# Mutating a nanobody against BamE

The target is outer membrane protein assembly factor BamE from Sphingomonadales.

Target sequence: MGLLVVFLASTITYGFKTGHLPVRPFDSDRWKRVERVDDHARIRMIEHLLWSGKLDGLSRGELVALLGPPSDTAYFREHDYVYRLGDERSLFSIDSEWLVLDVDASGRVSRYEVVRD

Starting nanobody, numbered sequentially along the chain: EVQLVESGGGQVETGGSLRLSCQASGSISSIIVMAWFRQRPGKEREFVATIDSSSGGTTYGSSVKGRFTISRDNAKSTVYLQMNSLKPEDTAVYYCYALGRSYSSWGQGTQVTVSS

Here is the predicted structure of the unmutated complex.
Amino acid sequence: MGLLVVFLASTITYGFKTGHLPVRPFDSDRWKRVERVDDHARIRMIEHLLWSGKLDGLSRGELVALLGPPSDTAYFREHDYVYRLGDERSLFSIDSEWLVLDVDASGRVSRYEVVRD
Amino acid sequence: EVQLVESGGGQVETGGSLRLSCQASGSISSIIVMAWFRQRPGKEREFVATIDSSSGGTTYGSSVKGRFTISRDNAKSTVYLQMNSLKPEDTAVYYCYALGRSYSSWGQGTQVTVSS
């Protein structure tokens, strides 16, 4: 009951916020081949990536292998690594969504979340 | 913060081997991960291999796993990419990459051309 309901509710809520209801499976190669800021590939994959647990406990090298180089940005400097996901769909906003990650004392991913600028 | 210089590129026949080198200079103690990326003609830059500077742990892209090996020589501040069983689709500019805590650095790239 709880886990399946949480999946459905989260998928609907995330799709409503981003304007994308269907999510797609995470694909590391496709994630790393994002060519333009208006490419929505990362936005569509992020929910599955978060639920998959693939980010849990990654070393820095494993993170680069999975997601590629972190984005070059001044945003969210309080976090260890930042990846641009794409623009939020809005009638009056060009805000971006970002994946931020922090590592623990051993250098392994311990916390991550999606944030807006 | 660090400078990266690749070498060892060139032309080779299908099935052949090459070894690329990437020598780091500058604040080399700050490097956490070294990696190789490549850009094939008409494609975006893609991941090839990583090596963790402290643990030595390695990770490979699916298209090169089993054929390429990343290694390091800490005394020379150099990372290598041994490329075996080369195919025409391995033709690309290969870039060395270094990740520090607060920076990313790229080398200039070295051309690898695999002839059929």

All structures and binding effects here are predicted by computer, and none is measured in a laboratory.

## D52->R

Against the starting design, our first running best, D52->R is predicted to be far worse. The binder's D52, in CDR2, only grazes target G61, and with arginine the nanobody has no reliable placement. The extra length, the reversed charge or both may be responsible.

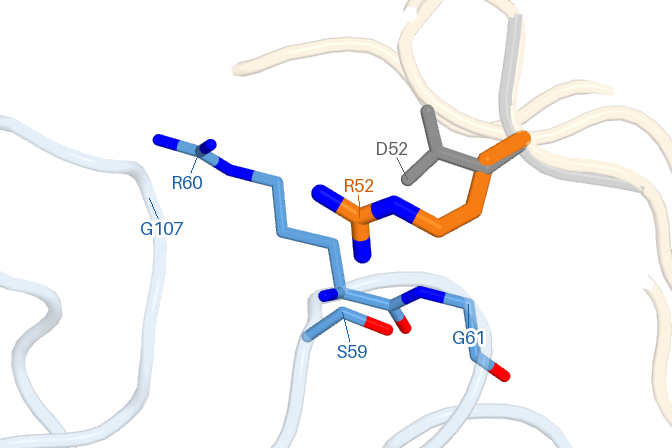
D52->R overlaid on the earlier pose near target S59, R60, G61 and G107, with the old side chain gray, the new one orange and target residues blue. These views use one predicted model apiece and draw its polar contacts as dashes; the text goes by what most predictions agree on, which may be fewer bonds.

## D52->V

The modelled interface with D52->V is worse than that of the running best. Valine puts a branched hydrocarbon where aspartate skims target G61, and the pose becomes uncertain. Since valine is small, the loss suggests that polarity or charge matters here.

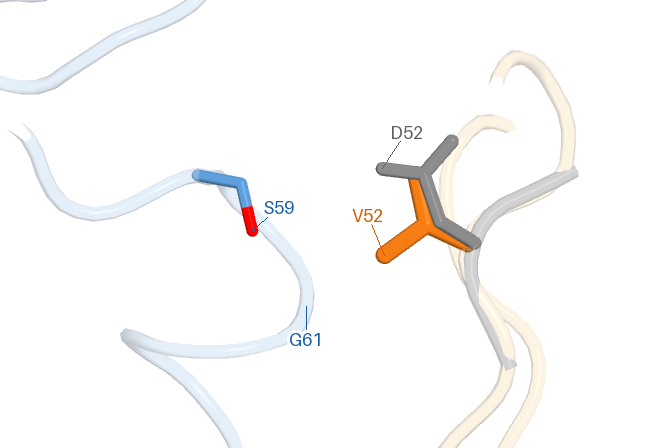
D52->V overlaid on the earlier pose, beside target S59 and G61.

## T50->I

T50->I is predicted to be very unfavorable for binding. The binder's T50, in CDR2, rests against target V64 and A65. Isoleucine might seem a natural partner for those nonpolar residues, but no clear pose emerges, perhaps because there is too little room.

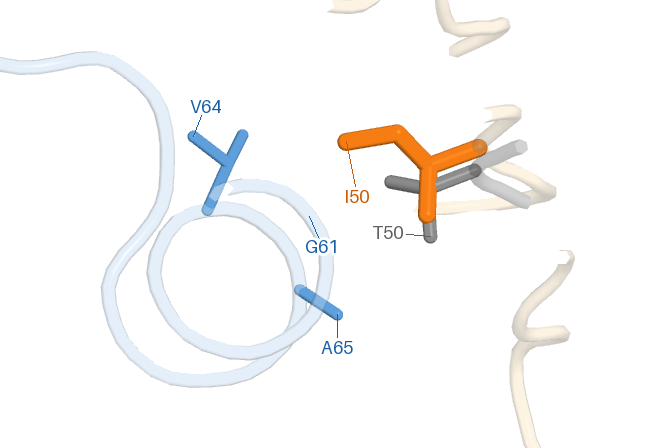
T50->I beside target G61, V64 and A65.

## T50->I and Y97->A

Compared with the running best, T50->I with Y97->A is computed to be far worse. Alanine removes the CDR3 ring that lies against target P69, and the complex is again poorly defined. T50->I does badly alone, so the cost of losing the ring is unclear.

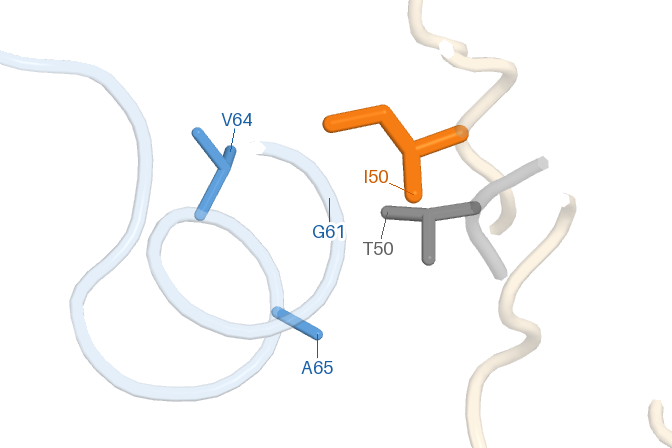
The T50->I mutation of this pair, with target G61, V64 and A65.

## L99->W

With L99->W, the predicted interface is much poorer than that of the running best. The binder's L99, in CDR3, sits against target P70. Tryptophan is also hydrophobic, but the variant finds no convincing pose, suggesting that its broad rings fit this spot poorly.

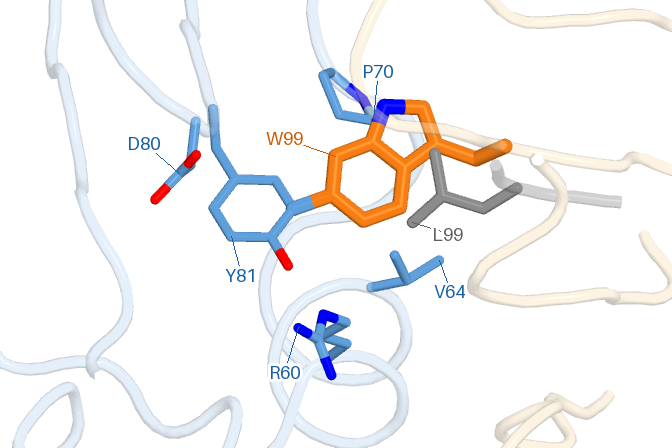
L99->W among target R60, V64, P70, D80 and Y81.

## R101->E

R101->E is expected to be unfavorable for binding. In CDR3, R101 forms a salt bridge with target D80 but also lies near the positive target R60. Glutamate could attract R60 while repelling D80. That appears to be a poor trade, though the new pose is too uncertain to show it.

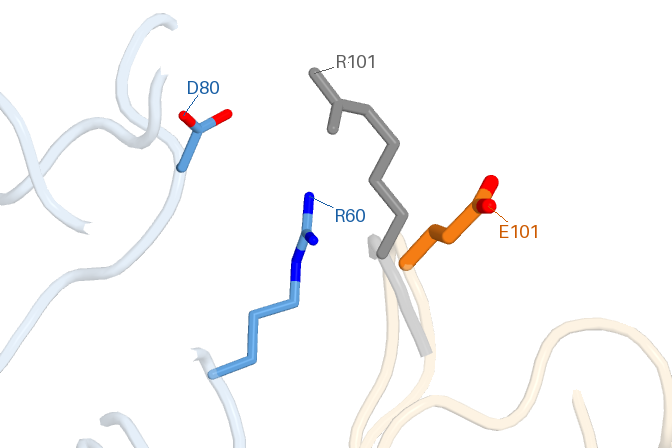
R101->E with target R60 and D80.

## I32->V and T50->S

Together, I32->V and T50->S are predicted to beat the running best, and both are carried forward. In CDR1, valine keeps isoleucine's contact with target R60. In CDR2, serine gives up threonine's packing against target V64 and A65 and only brushes G61. The binder's framework residue F47 also loses contact with target K32.

These contacts do not explain the gain, and neither mutation can be credited alone.

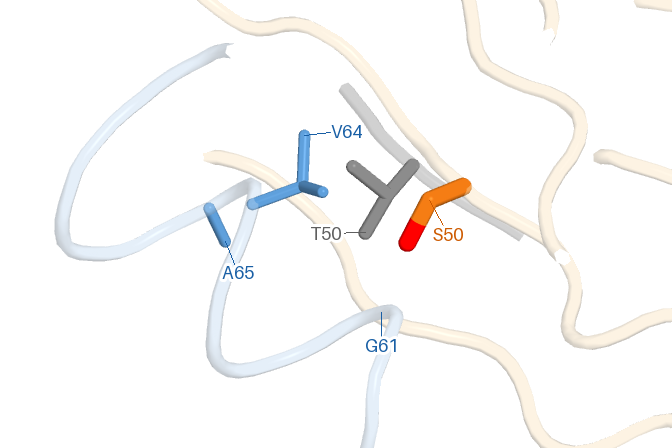
The T50->S mutation of this pair, with target G61, V64 and A65.

## D52->G

The computed interface for D52->G is worse than that of the new running best. The binder's D52 now lightly touches target R60 and G61, whereas glycine makes no lasting contact. Even a marginal carboxylate may help, or glycine may make the loop too flexible.

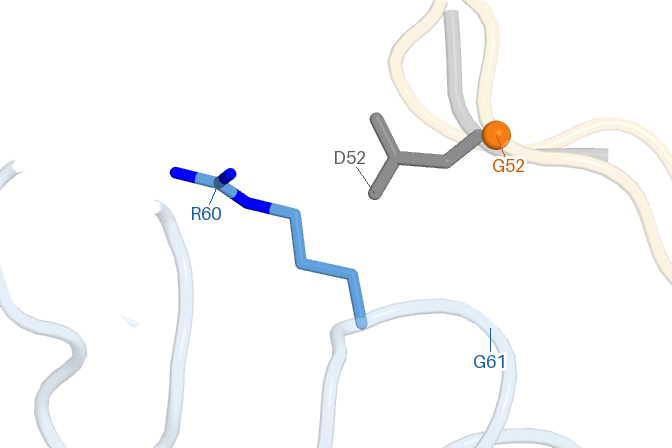
D52->G beside target R60 and G61.

## D52->Y

D52->Y is predicted to hurt binding badly. An aromatic ring replaces the small acid at the edge of target R60 and G61, leaving no dependable pose. As with arginine, a bulky side chain without negative charge seems especially unwelcome.

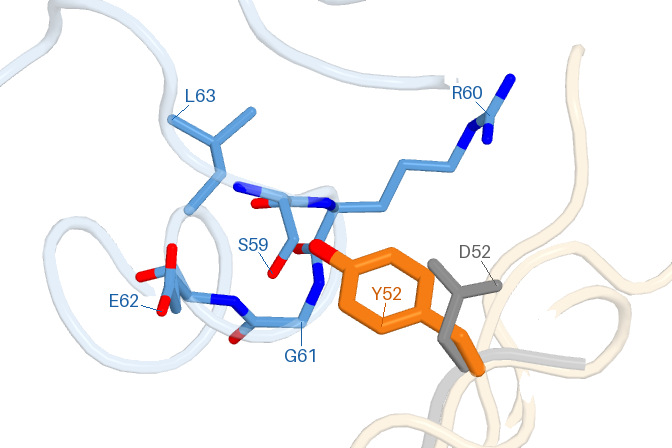
D52->Y overlaid on the earlier pose, near target S59, R60, G61, E62 and L63.

## S102->R

S102->R comes out about level with the running best in the predictions and is not kept. The binder's S102, in CDR3, has no consistent partner, and arginine only just reaches target R77. So slight an encounter between like charges probably offers little.

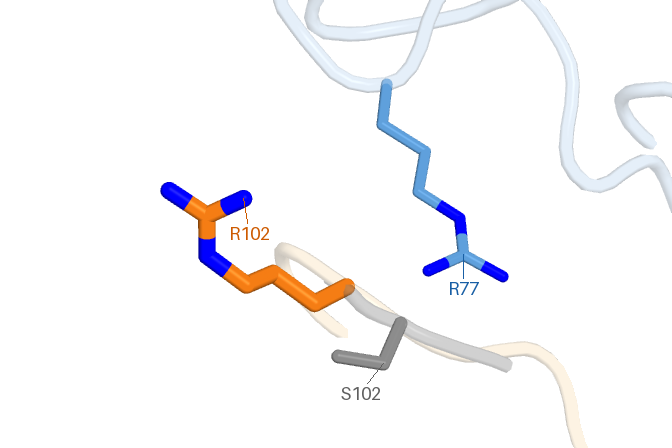
S102->R near target R77.

## Y97->H and S102->D

The interface with Y97->H and S102->D is expected to be far worse than that of the running best. Histidine offers target P69 a smaller, more polar ring, while aspartate adds charge at a binder position with no regular contact. The variant cannot be placed reliably. Weaker packing against the proline is plausible, but either mutation could be responsible.

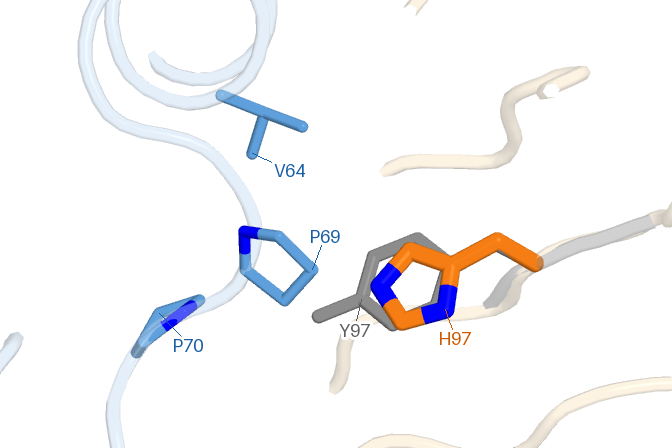
Y97->H overlaid on the earlier pose, with target V64, P69 and P70.

## L99->I

L99->I is computed to be strongly unfavorable for binding. In the running best, L99 nestles against target P70 and Y81, but with isoleucine the pose is unresolved. The two side chains are the same size and branch at different points, so this site seems to care about shape as well as hydrophobicity.

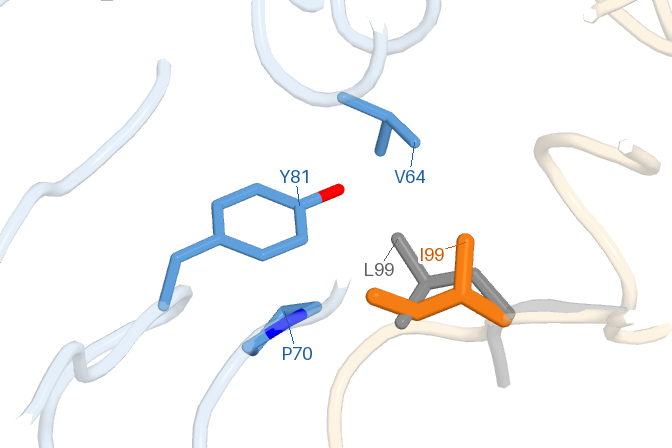
L99->I beside target V64, P70 and Y81.

## R101->S

Relative to the running best, R101->S is predicted to be worse. The binder's R101 now makes only glancing contact with target D80, and serine has no persistent partner. Taken with the glutamate result, this suggests that a long, positive side chain helps even without a firm salt bridge.

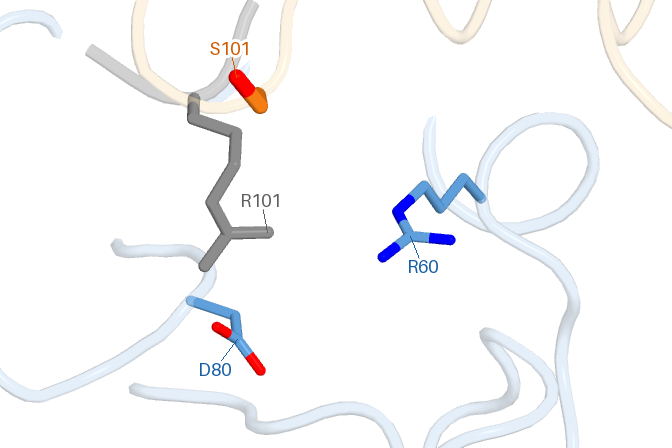
R101->S with target R60 and D80.

## S50->Q and S102->E

The modelled interface with S50->Q and S102->E falls below that of the running best. The binder's S50 skims target G61 and its S102 has no stable contact, while the variant's pose is unclear. Glutamine may crowd position 50, as suspected for isoleucine, but the added negative charge could also contribute.

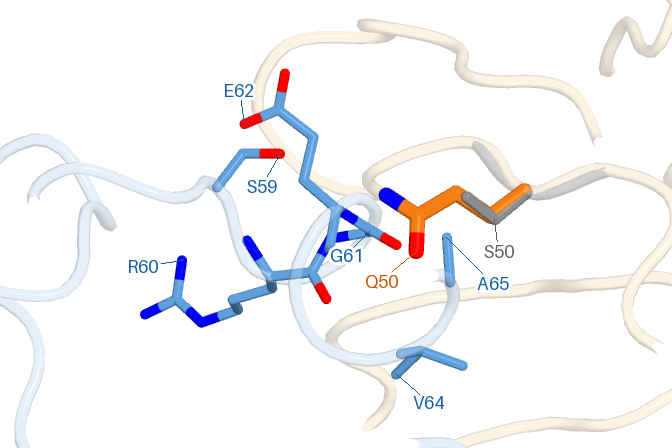
S50->Q overlaid on the earlier pose, near target S59, R60, G61, E62, V64 and A65.

## T59->D

T59->D is predicted to weaken binding greatly. The binder's T59, in CDR2, leans on target A65, and aspartate yields no trustworthy pose. A charged group is probably a poor substitute for threonine against alanine's methyl group.

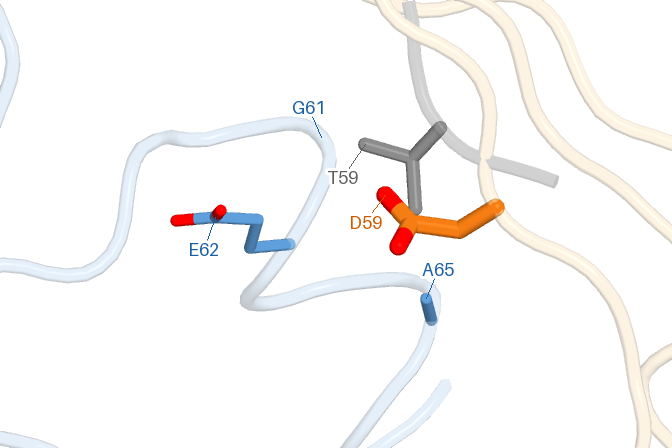
T59->D beside target G61, E62 and A65.

## D52->E

D52->E is predicted to improve on the running best and is carried forward. Where aspartate only grazes target R60 and G61, glutamate hydrogen-bonds to target S59 and the backbone of G61, and also packs against G61. One extra methylene apparently brings the same acidic group within reach of these partners.

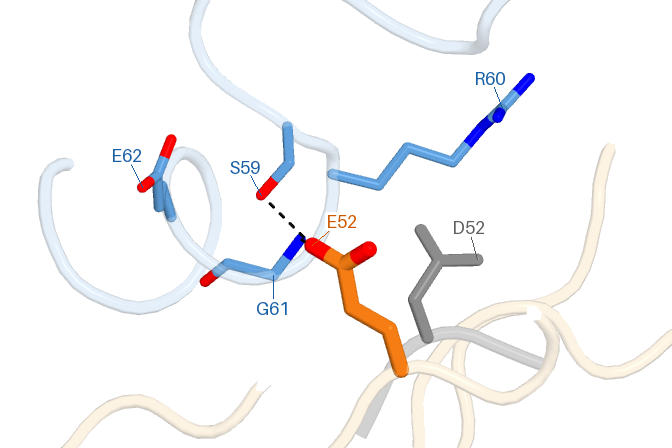
D52->E with target S59, R60, G61 and E62.

## V32->L

The computed interface with V32->L is better than that of the running best, so the mutation is kept. Leucine lies against target R60, as valine does, and the contact changes occur elsewhere. The binder's Y97 gains packing with target V64, its E52 stops packing against target G61, and its R101 comes near the like charge of target R60. Leucine may subtly reseat the nanobody, though these mixed changes do not settle the cause.

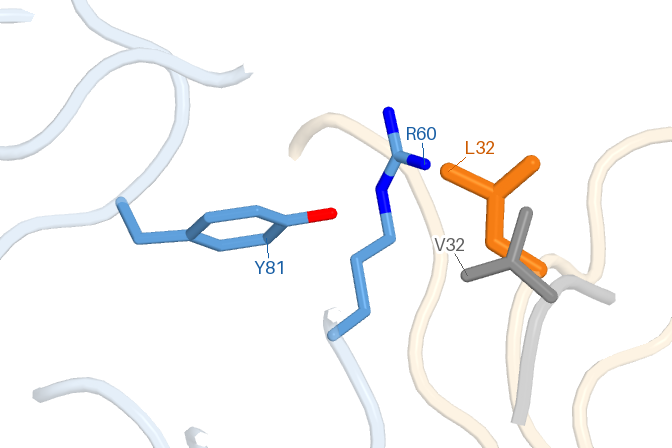
V32->L beside target R60 and Y81.

## The final design

The overall best carries I32->L, T50->S and D52->E. It is predicted to bind far better than the start, with moderate confidence in the modelled interface.

Final sequence: EVQLVESGGGQVETGGSLRLSCQASGSISSILVMAWFRQRPGKEREFVASIESSSGGTTYGSSVKGRFTISRDNAKSTVYLQMNSLKPEDTAVYYCYALGRSYSSWGQGTQVTVSS

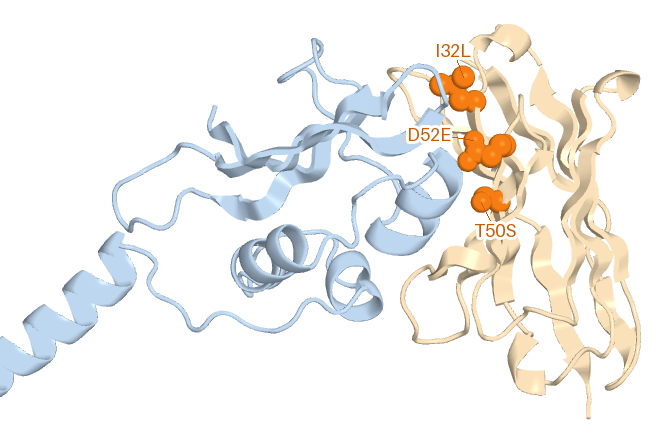
The final complex, with the target pale blue, the binder pale orange and the side chains that differ from the start as orange spheres.

## What this target wants from a binder

The predictions favor closely fitted nonpolar packing around target V64, A65, P69, P70 and Y81. The binder supplies it through framework residues F37, F47 and W106 and CDR3 residues Y97 and L99. Leucine is strongly preferred at 99 over isoleucine or tryptophan. Keeping Y97 looks prudent, although it is only ever changed alongside another position.

Around target S59, R60 and G61, the predictions favor glutamate at binder position 52, which in the final model hydrogen-bonds to S59 and the backbone of R60 and G61. The binder's L32 and V33 add packing against target R60, with leucine preferred to valine at 32. Elsewhere, framework E44 rests against target R33 and hydrogen-bonds to the backbone of V34.

The predictions also favor a small residue at binder position 50, threonine at 59 and arginine at 101. They argue against enlarging 50, placing aspartate at 59, removing the positive charge at 101, or giving up the acid at 52, especially for something bulky.